# Residue replacements in a minibinder against a Paramecium autophagy-related protein

The target is an autophagy-related protein from Paramecium.

Target sequence: MCDNLKISDNFIEKYPDRVPILLQISVRSRLQFQDGTKIKKYLMSKSDHFYHFLQIIRETLHIQQQESLYLFINNSGLVKAESQVDEVYNKFKSPDGFLRIQLTEYPSFGQ

Starting binder sequence: MLSDEEVKRRFRKRFRKKFGGKIEILDMIIFRLGENEYIVDVRVREDGKEKRKVFEFVDDVVQEIPILPPQ

Structure prediction before any mutation:
Amino acid sequence: MCDNLKISDNFIEKYPDRVPILLQISVRSRLQFQDGTKIKKYLMSKSDHFYHFLQIIRETLHIQQQESLYLFINNSGLVKAESQVDEVYNKFKSPDGFLRIQLTEYPSFGQ
Amino acid sequence: MLSDEEVKRRFRKRFRKKFGGKIEILDMIIFRLGENEYIVDVRVREDGKEKRKVFEFVDDVVQEIPILPPQ
């Protein structure tokens, strides 16, 4: 078990309109961030939608619009692009305070 | 467990190595997440402007946690 990586309440209070997201590129994916890693953390606006998050990820990873990308929450399924960040965060956040999302070019998680 | 001042010293060293003179640290606040794991909230001067940036600092590795602009 990893150490308890809990975001402190004092930090959250400093950014009340933000949610912390941990994005993990699936180990089976060919994708990786520029530094060769597969994990990146973000502070995202509560009022935003995952369509915008996906757009930012495509820009970050240099992925063309015709290439499929999917976001999954472990054991909870696909994150729909039209979903609001705050709603998904409140429903699925991890005990450590991060919303943990998997990124893959494949349409199903865990295959 | 490292003191806040020791954490700040290590962070400044690694930050300078990663960013050189491009970004000047003006102030920082340490948030402890666990052993050798921190969030560092930094007031910086970049291109003549003051900004706040957030970094994770895990096992002496500095990596920015971008604050994404709203759509």

All structures and effects on binding are computed, so they are plausible estimates rather than measurements.

## 1. Candidate D41→M

In the starting binder, which is the initial working design, D41 on strand 2 forms a salt bridge with target K14 and a hydrogen bond to Y15. For the binder carrying D41→M, predicted association is strongly disfavored, and D41 stays. No reliable pose emerges. Methionine cannot reproduce the carboxylate's polar interactions, which probably accounts for the loss.

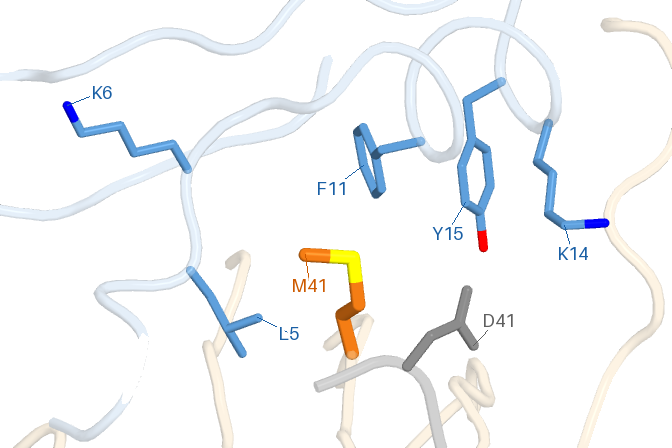
D41→M near target F11, K14 and Y15, with the old side chain in gray, the new one in orange and target residues in blue. Here and below, any dashes link polar atoms that lie close in one sampled model; only those that persist from model to model count as bonds in the text.

## 2. Candidate E37→F

Binder E37, on strand 2, rests against target L5. With E37→F present, the binder's hold is expected to loosen, so the replacement is dropped. The binding geometry becomes uncertain. Although leucine is a plausible partner for an aromatic ring, this position may suit a polar side chain better.

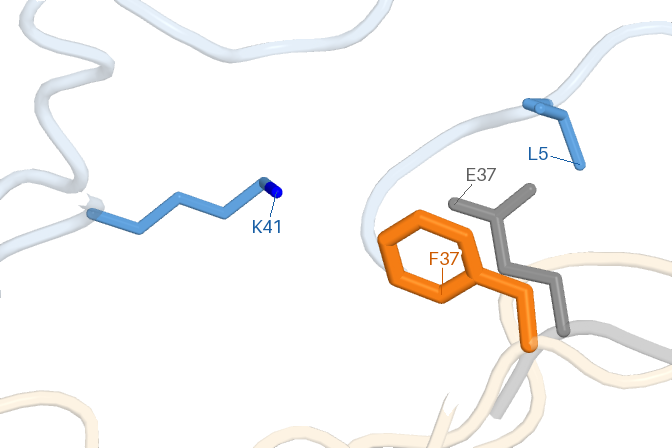
E37→F beside target L5 and K41.

## 3. Candidate L68→K

L68, in the binder's C-terminal loop, lies against target Y42, F53 and I56, while its backbone hydrogen-bonds to R18 and L43. Carrying L68→K, the binder forms a much weaker predicted interaction than the working design, which keeps leucine. The candidate cannot be placed with confidence. Burying a charged amine among aromatic and aliphatic side chains is likely to be costly.

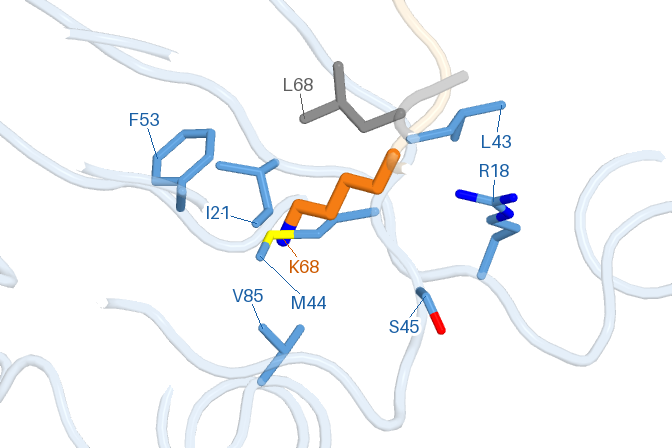
L68→K overlaid on the earlier pose, near target R18, L43, M44 and F53.

## 4. Candidate L33→P

Binder L33 sits in the loop after strand 1 and contacts target I7. Applied to the working design, L33→P is predicted to favor binding and is carried forward.

Proline lies against target K6 instead. Binder F31 gains contact with target K14, and binder I39 and E56 reach target L5, while binder L68 and Q71 lose target F53 and H52, respectively. Proline's restricted backbone may shape the loop so that the neighboring strands sit better against the target's N-terminal segment.

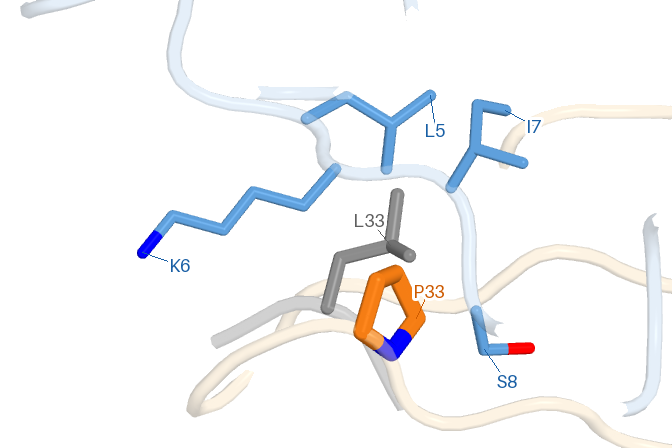
L33→P alongside target L5, K6, I7 and S8.

## 5. Candidate E37→Q, R52→Q and Q63→S

Binder E37 now only grazes target N4 and L5. Binder R52, on strand 3, touches target Y15 near the like-charged K14, and binder Q63, on strand 4, brushes target D35. For the binder carrying E37→Q, R52→Q and Q63→S, modelled association is favored over the working design, and all three are kept.

Q37 hydrogen-bonds to target N4 and rests on L5, Q52 lightly touches target Y15, and S63 has no persistent partner. The new hydrogen bond and relief of charge repulsion may both help, but their contributions are not separated here.

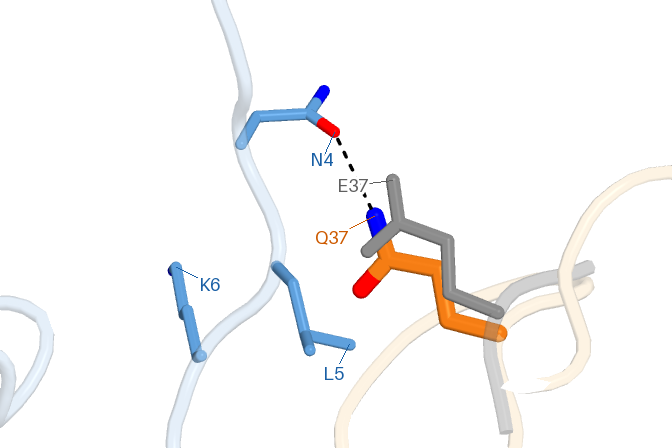
E37→Q with target N4, L5 and K6.

## 6. Candidate I29→Q, V54→M and I65→E

Binder I29, on strand 1, skims target K14. Binder V54, on strand 3, nestles against target F11, Y15 and L43, and I65, in the binder's C-terminal loop, meets target K41 and Y42. With I29→Q, V54→M and I65→E present, the hold is expected to loosen greatly, and the set is discarded. No dependable pose is found. Methionine may crowd the valine site and glutamate may sacrifice nonpolar packing, but no single replacement can be blamed.

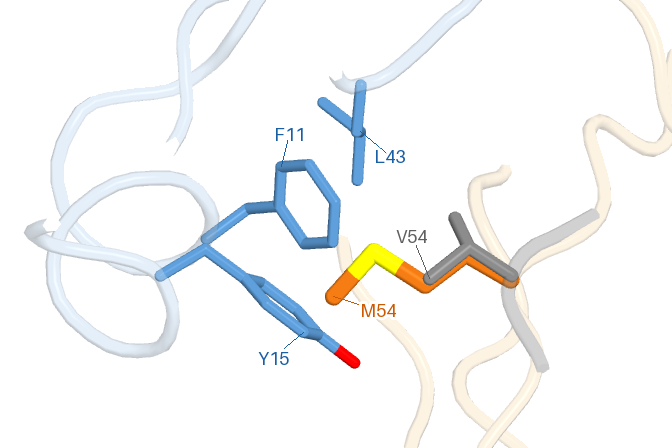
V54→M overlaid on the earlier pose, with target F11, Y15 and L43.

## 7. Candidate F31→Y, Q37→M and L68→I

Binder F31, on strand 1, lies against target helix residues N10, F11 and K14. Binder Q37 engages target N4 and L5, and the binder's L68 side chain meets target Y42, M44 and I56. Carrying F31→Y, Q37→M and L68→I, the binder forms a far weaker computed interaction, and the working design stands.

The pose shifts. Y31 keeps only target K14, and M37 touches target D3 and I7 without bonding to N4. I68 retains its nonpolar neighbors but loses a backbone hydrogen bond to target S45, and binder D41 loses its salt bridge to target K14. The penalty may reflect disruption spread across the interface.

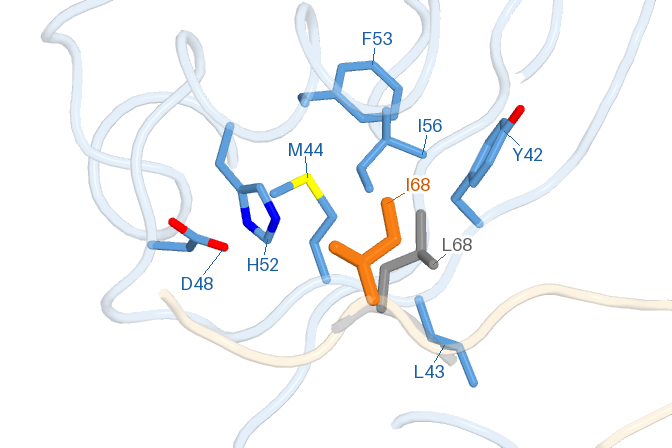
L68→I among target Y42, L43, M44, F53 and I56.

## 8. Candidate F31→W

Here binder F31, which contacts target N10, F11 and K14, is changed alone. Applied to the working design, F31→W is predicted to disfavor binding strongly and is not kept. Tryptophan touches only target N10. Binder P33 also leaves target K6, and binder L68 loses its backbone bond to target S45. The larger ring probably cannot sit against the helix as phenylalanine does.

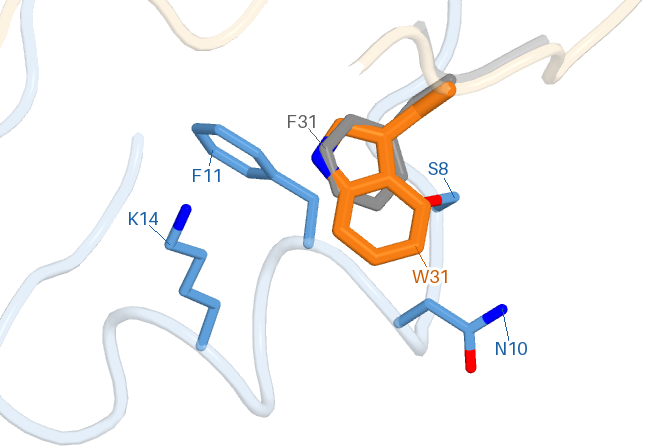
F31→W near target S8, N10, F11 and K14.

## 9. Candidate V42→A

Binder V42, on strand 2, makes no sustained contact with the target. For the binder carrying V42→A, predicted association is favored, and this candidate becomes the working design. Alanine has no lasting target partner either, so its contacts do not explain the gain. An adjustment within the binder's own fold is possible.

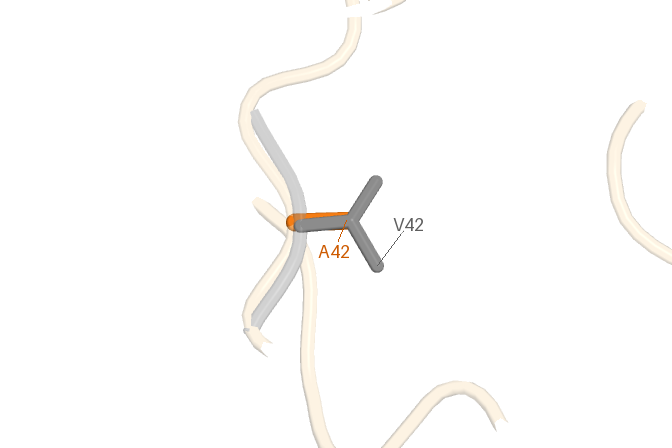
V42→A, with no target residue close enough to be drawn.

## 10. Candidate I65→S

Binder I65 leans on target strand residues K41 and Y42. With I65→S present, the hold is expected to loosen sharply, so isoleucine remains. The complex has no well-defined arrangement. Serine is probably too small and polar to cover the tyrosine and the aliphatic part of the lysine.

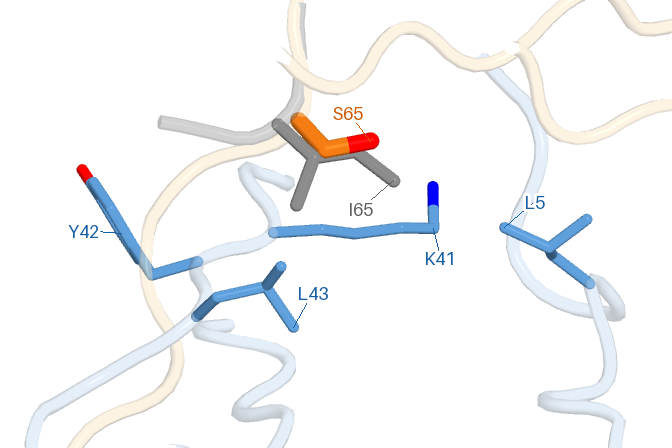
I65→S overlaid on the earlier pose, near target K41, Y42 and L43.

## 11. Candidate I65→V

I65→V shortens the same binder side chain, which touches target K41 and Y42, by one carbon. Carrying it, the binder forms a much weaker predicted interaction than the working design, and it is rejected. Valine still reaches both residues, although binder P69 loses contact with target H52. These contacts hardly explain so large an effect; isoleucine's exact shape may help seat the loop.

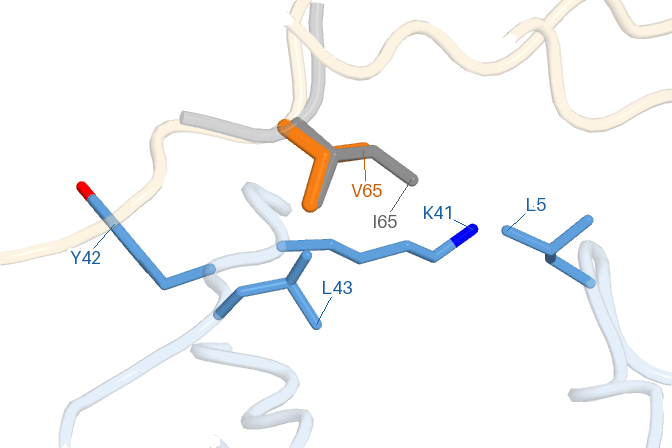
I65→V beside target L5, K41, Y42 and L43.

## 12. Candidate F31→S, Q37→E and Q71→R

Binder F31 covers target N10, F11 and K14, binder Q37 now hydrogen-bonds to target N4 and K6, and the binder's terminal Q71 grazes target R18. Applied together, F31→S, Q37→E and Q71→R are predicted to disfavor binding heavily, and none is retained.

S31 hydrogen-bonds to target N10 and K14, while E37 merely brushes target I7. R71 forms a salt bridge with target D17 but approaches the positive R18. The new polar contacts apparently fail to offset the lost ring packing and glutamine hydrogen bonds.

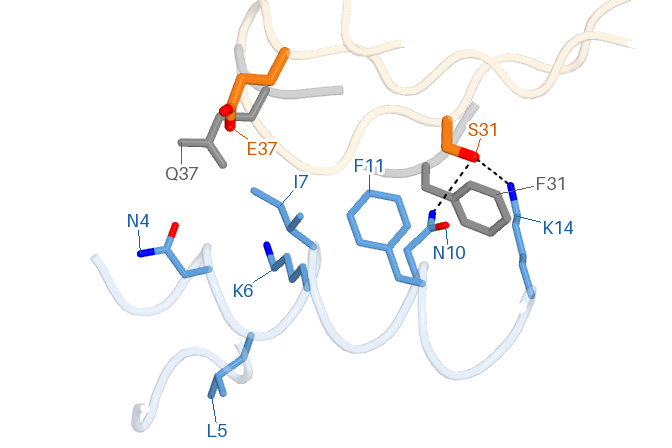
F31→S and Q37→E with target N4, K6, I7, N10, F11 and K14.

## 13. Candidate Q37→R

Binder Q37 hydrogen-bonds to the target's N4 side chain and the backbone of N4 and K6, and rests on L5. For the binder carrying Q37→R, computed association is strongly disfavored, and glutamine stays. Arginine only skims target N4 and L5, and binder V58 loses target C2, although binder P33 gains target L5. Glutamine's shorter, neutral side chain, which both donates and accepts hydrogen bonds, seems better matched to this target loop.

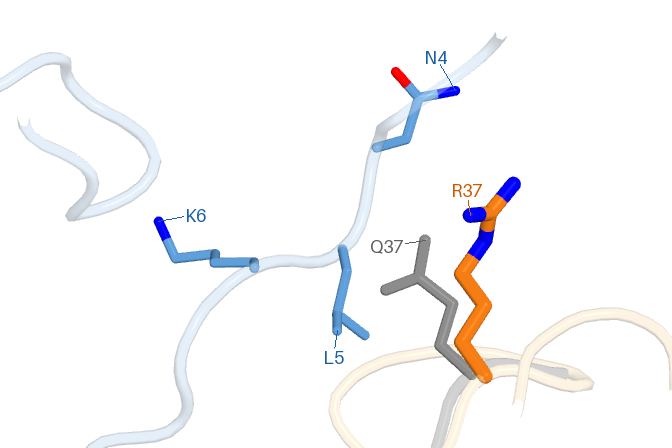
Q37→R next to target N4, L5 and K6.

## 14. Candidate F31→T, Q52→Y and Q71→R

Binder F31 sits against target N10, F11 and K14, whereas binder Q52 and Q71 make glancing contact with target Y15 and R18, respectively. With F31→T, Q52→Y and Q71→R present, the hold is expected to loosen greatly, and the working design is unchanged. No trustworthy pose results. Loss of the phenyl ring is a plausible cause, although the other replacements may contribute.

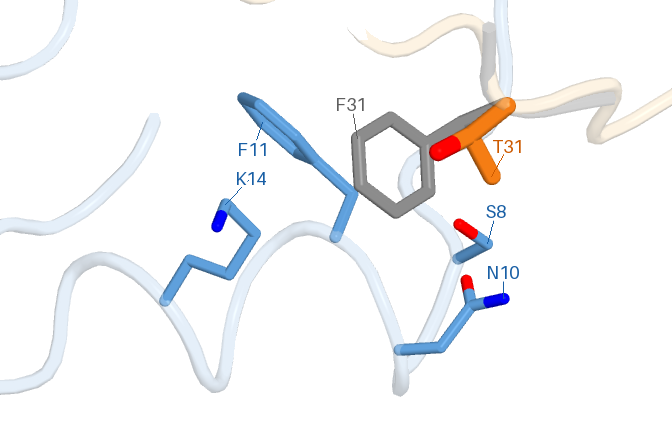
F31→T overlaid on the earlier pose, near target N10, F11 and K14.

## 15. Candidate F31→T, D41→E and P66→Y

Binder F31 contacts the target helix, and binder D41 now hydrogen-bonds to target Y15. P66, in the binder's C-terminal loop, touches target K40 and Y42 and pairs with the L43 backbone. Carrying F31→T, D41→E and P66→Y, the binder forms a far weaker modelled interaction, and the set is dropped.

T31 hydrogen-bonds to target K14, E41 forms a salt bridge with that lysine, and Y66 adds hydrogen bonds to target K40 and the K41 backbone. However, the pose shifts, and binder Q37 and I39 both lose target L5. The added polar bonds seem not to compensate for the lost packing.

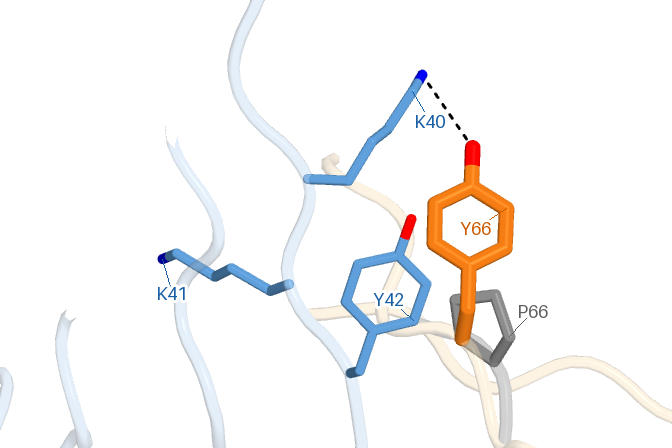
P66→Y with target K40, K41 and Y42.

## 16. Candidate E56→G

Binder E56, on strand 3, touches target L5 and forms a salt bridge with K41. Applied to the working design, E56→G is predicted to be roughly binding-neutral and is not adopted. Glycine scarcely reaches target L5. Binder P33, I39 and V58 gain contacts with target S8, I7 and L5, respectively, while hydrogen bonds to target N4 and S45 are lost. The salt bridge appears dispensable, perhaps because packing elsewhere compensates.

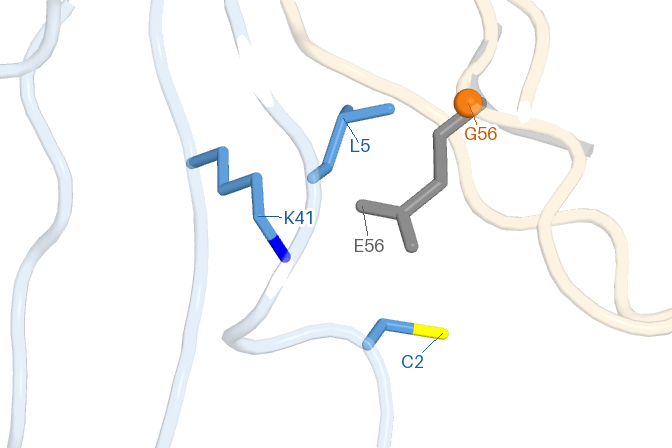
E56→G near target C2, L5 and K41.

## 17. Candidate E56→D, I65→L and I67→Q

Binder E56 pairs with target K41, binder I65 meets target K41 and Y42, and binder loop residue I67 lies among target Y15, R18 and L43. For the binder carrying E56→D, I65→L and I67→Q, predicted association is strongly disfavored, and none is kept. Its placement is unresolved. Since position 56 tolerates glycine, the altered shape at 65 or added polarity at 67 is the likelier cause.

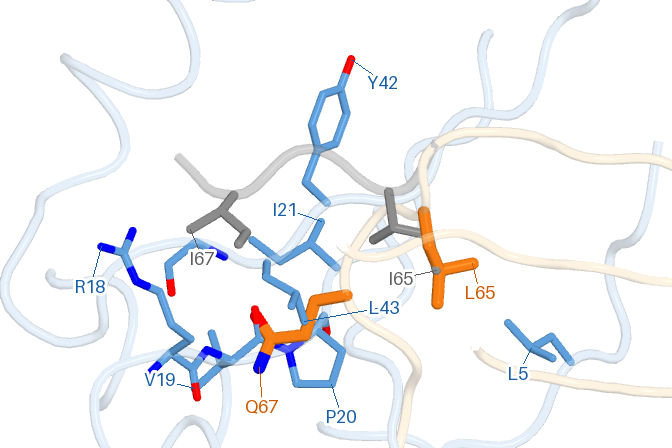
I65→L and I67→Q overlaid on the earlier pose, near target R18, Y42, L43 and M44.

## What the predictions favor

The best design overall is candidate 9, which combines L33→P, E37→Q, V42→A, R52→Q and Q63→S. It is predicted to bind far better than the starting binder, with a confidently modelled interface.

Final binder sequence: MLSDEEVKRRFRKRFRKKFGGKIEILDMIIFRPGENQYIVDARVREDGKEKQKVFEFVDDVVSEIPILPPQ

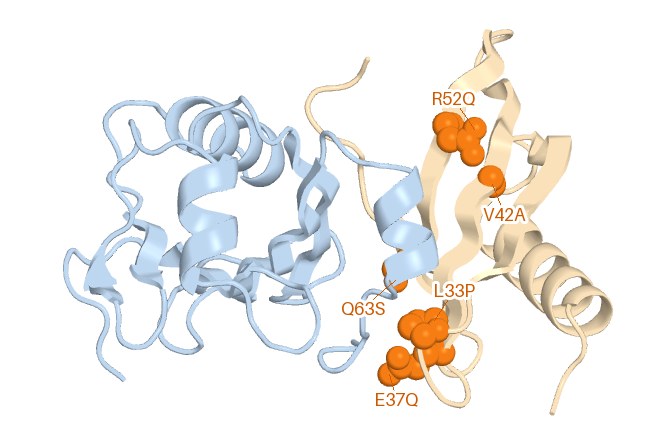
The final complex, with the target in pale blue, the binder in pale orange and side chains that differ from the start as orange spheres.

The predictions favor a binder whose C-terminal loop pairs its backbone with target L43 and S45 and presents closely fitting nonpolar side chains at I65, P66, I67 and L68. Against the target's F11 and Y15 surface, the favored binder places phenylalanine at 31, aliphatic residues at 39 and 54, and a hydrogen-bonding aspartate at 41. Beside the target's N-terminal loop, it has proline at 33 and glutamine at 37. Alanine at binder position 42 seems to help indirectly, a neutral residue at 52 may avoid repulsion from target K14, and the salt bridge from binder E56 appears optional.

In the binder, the predictions disfavor shrinking I65, placing lysine at 68 or methionine at 41, enlarging F31, and introducing phenylalanine or arginine at 37. They also disfavor the tested combinations that trade the F31 ring for a small polar side chain, even when new hydrogen bonds or salt bridges form.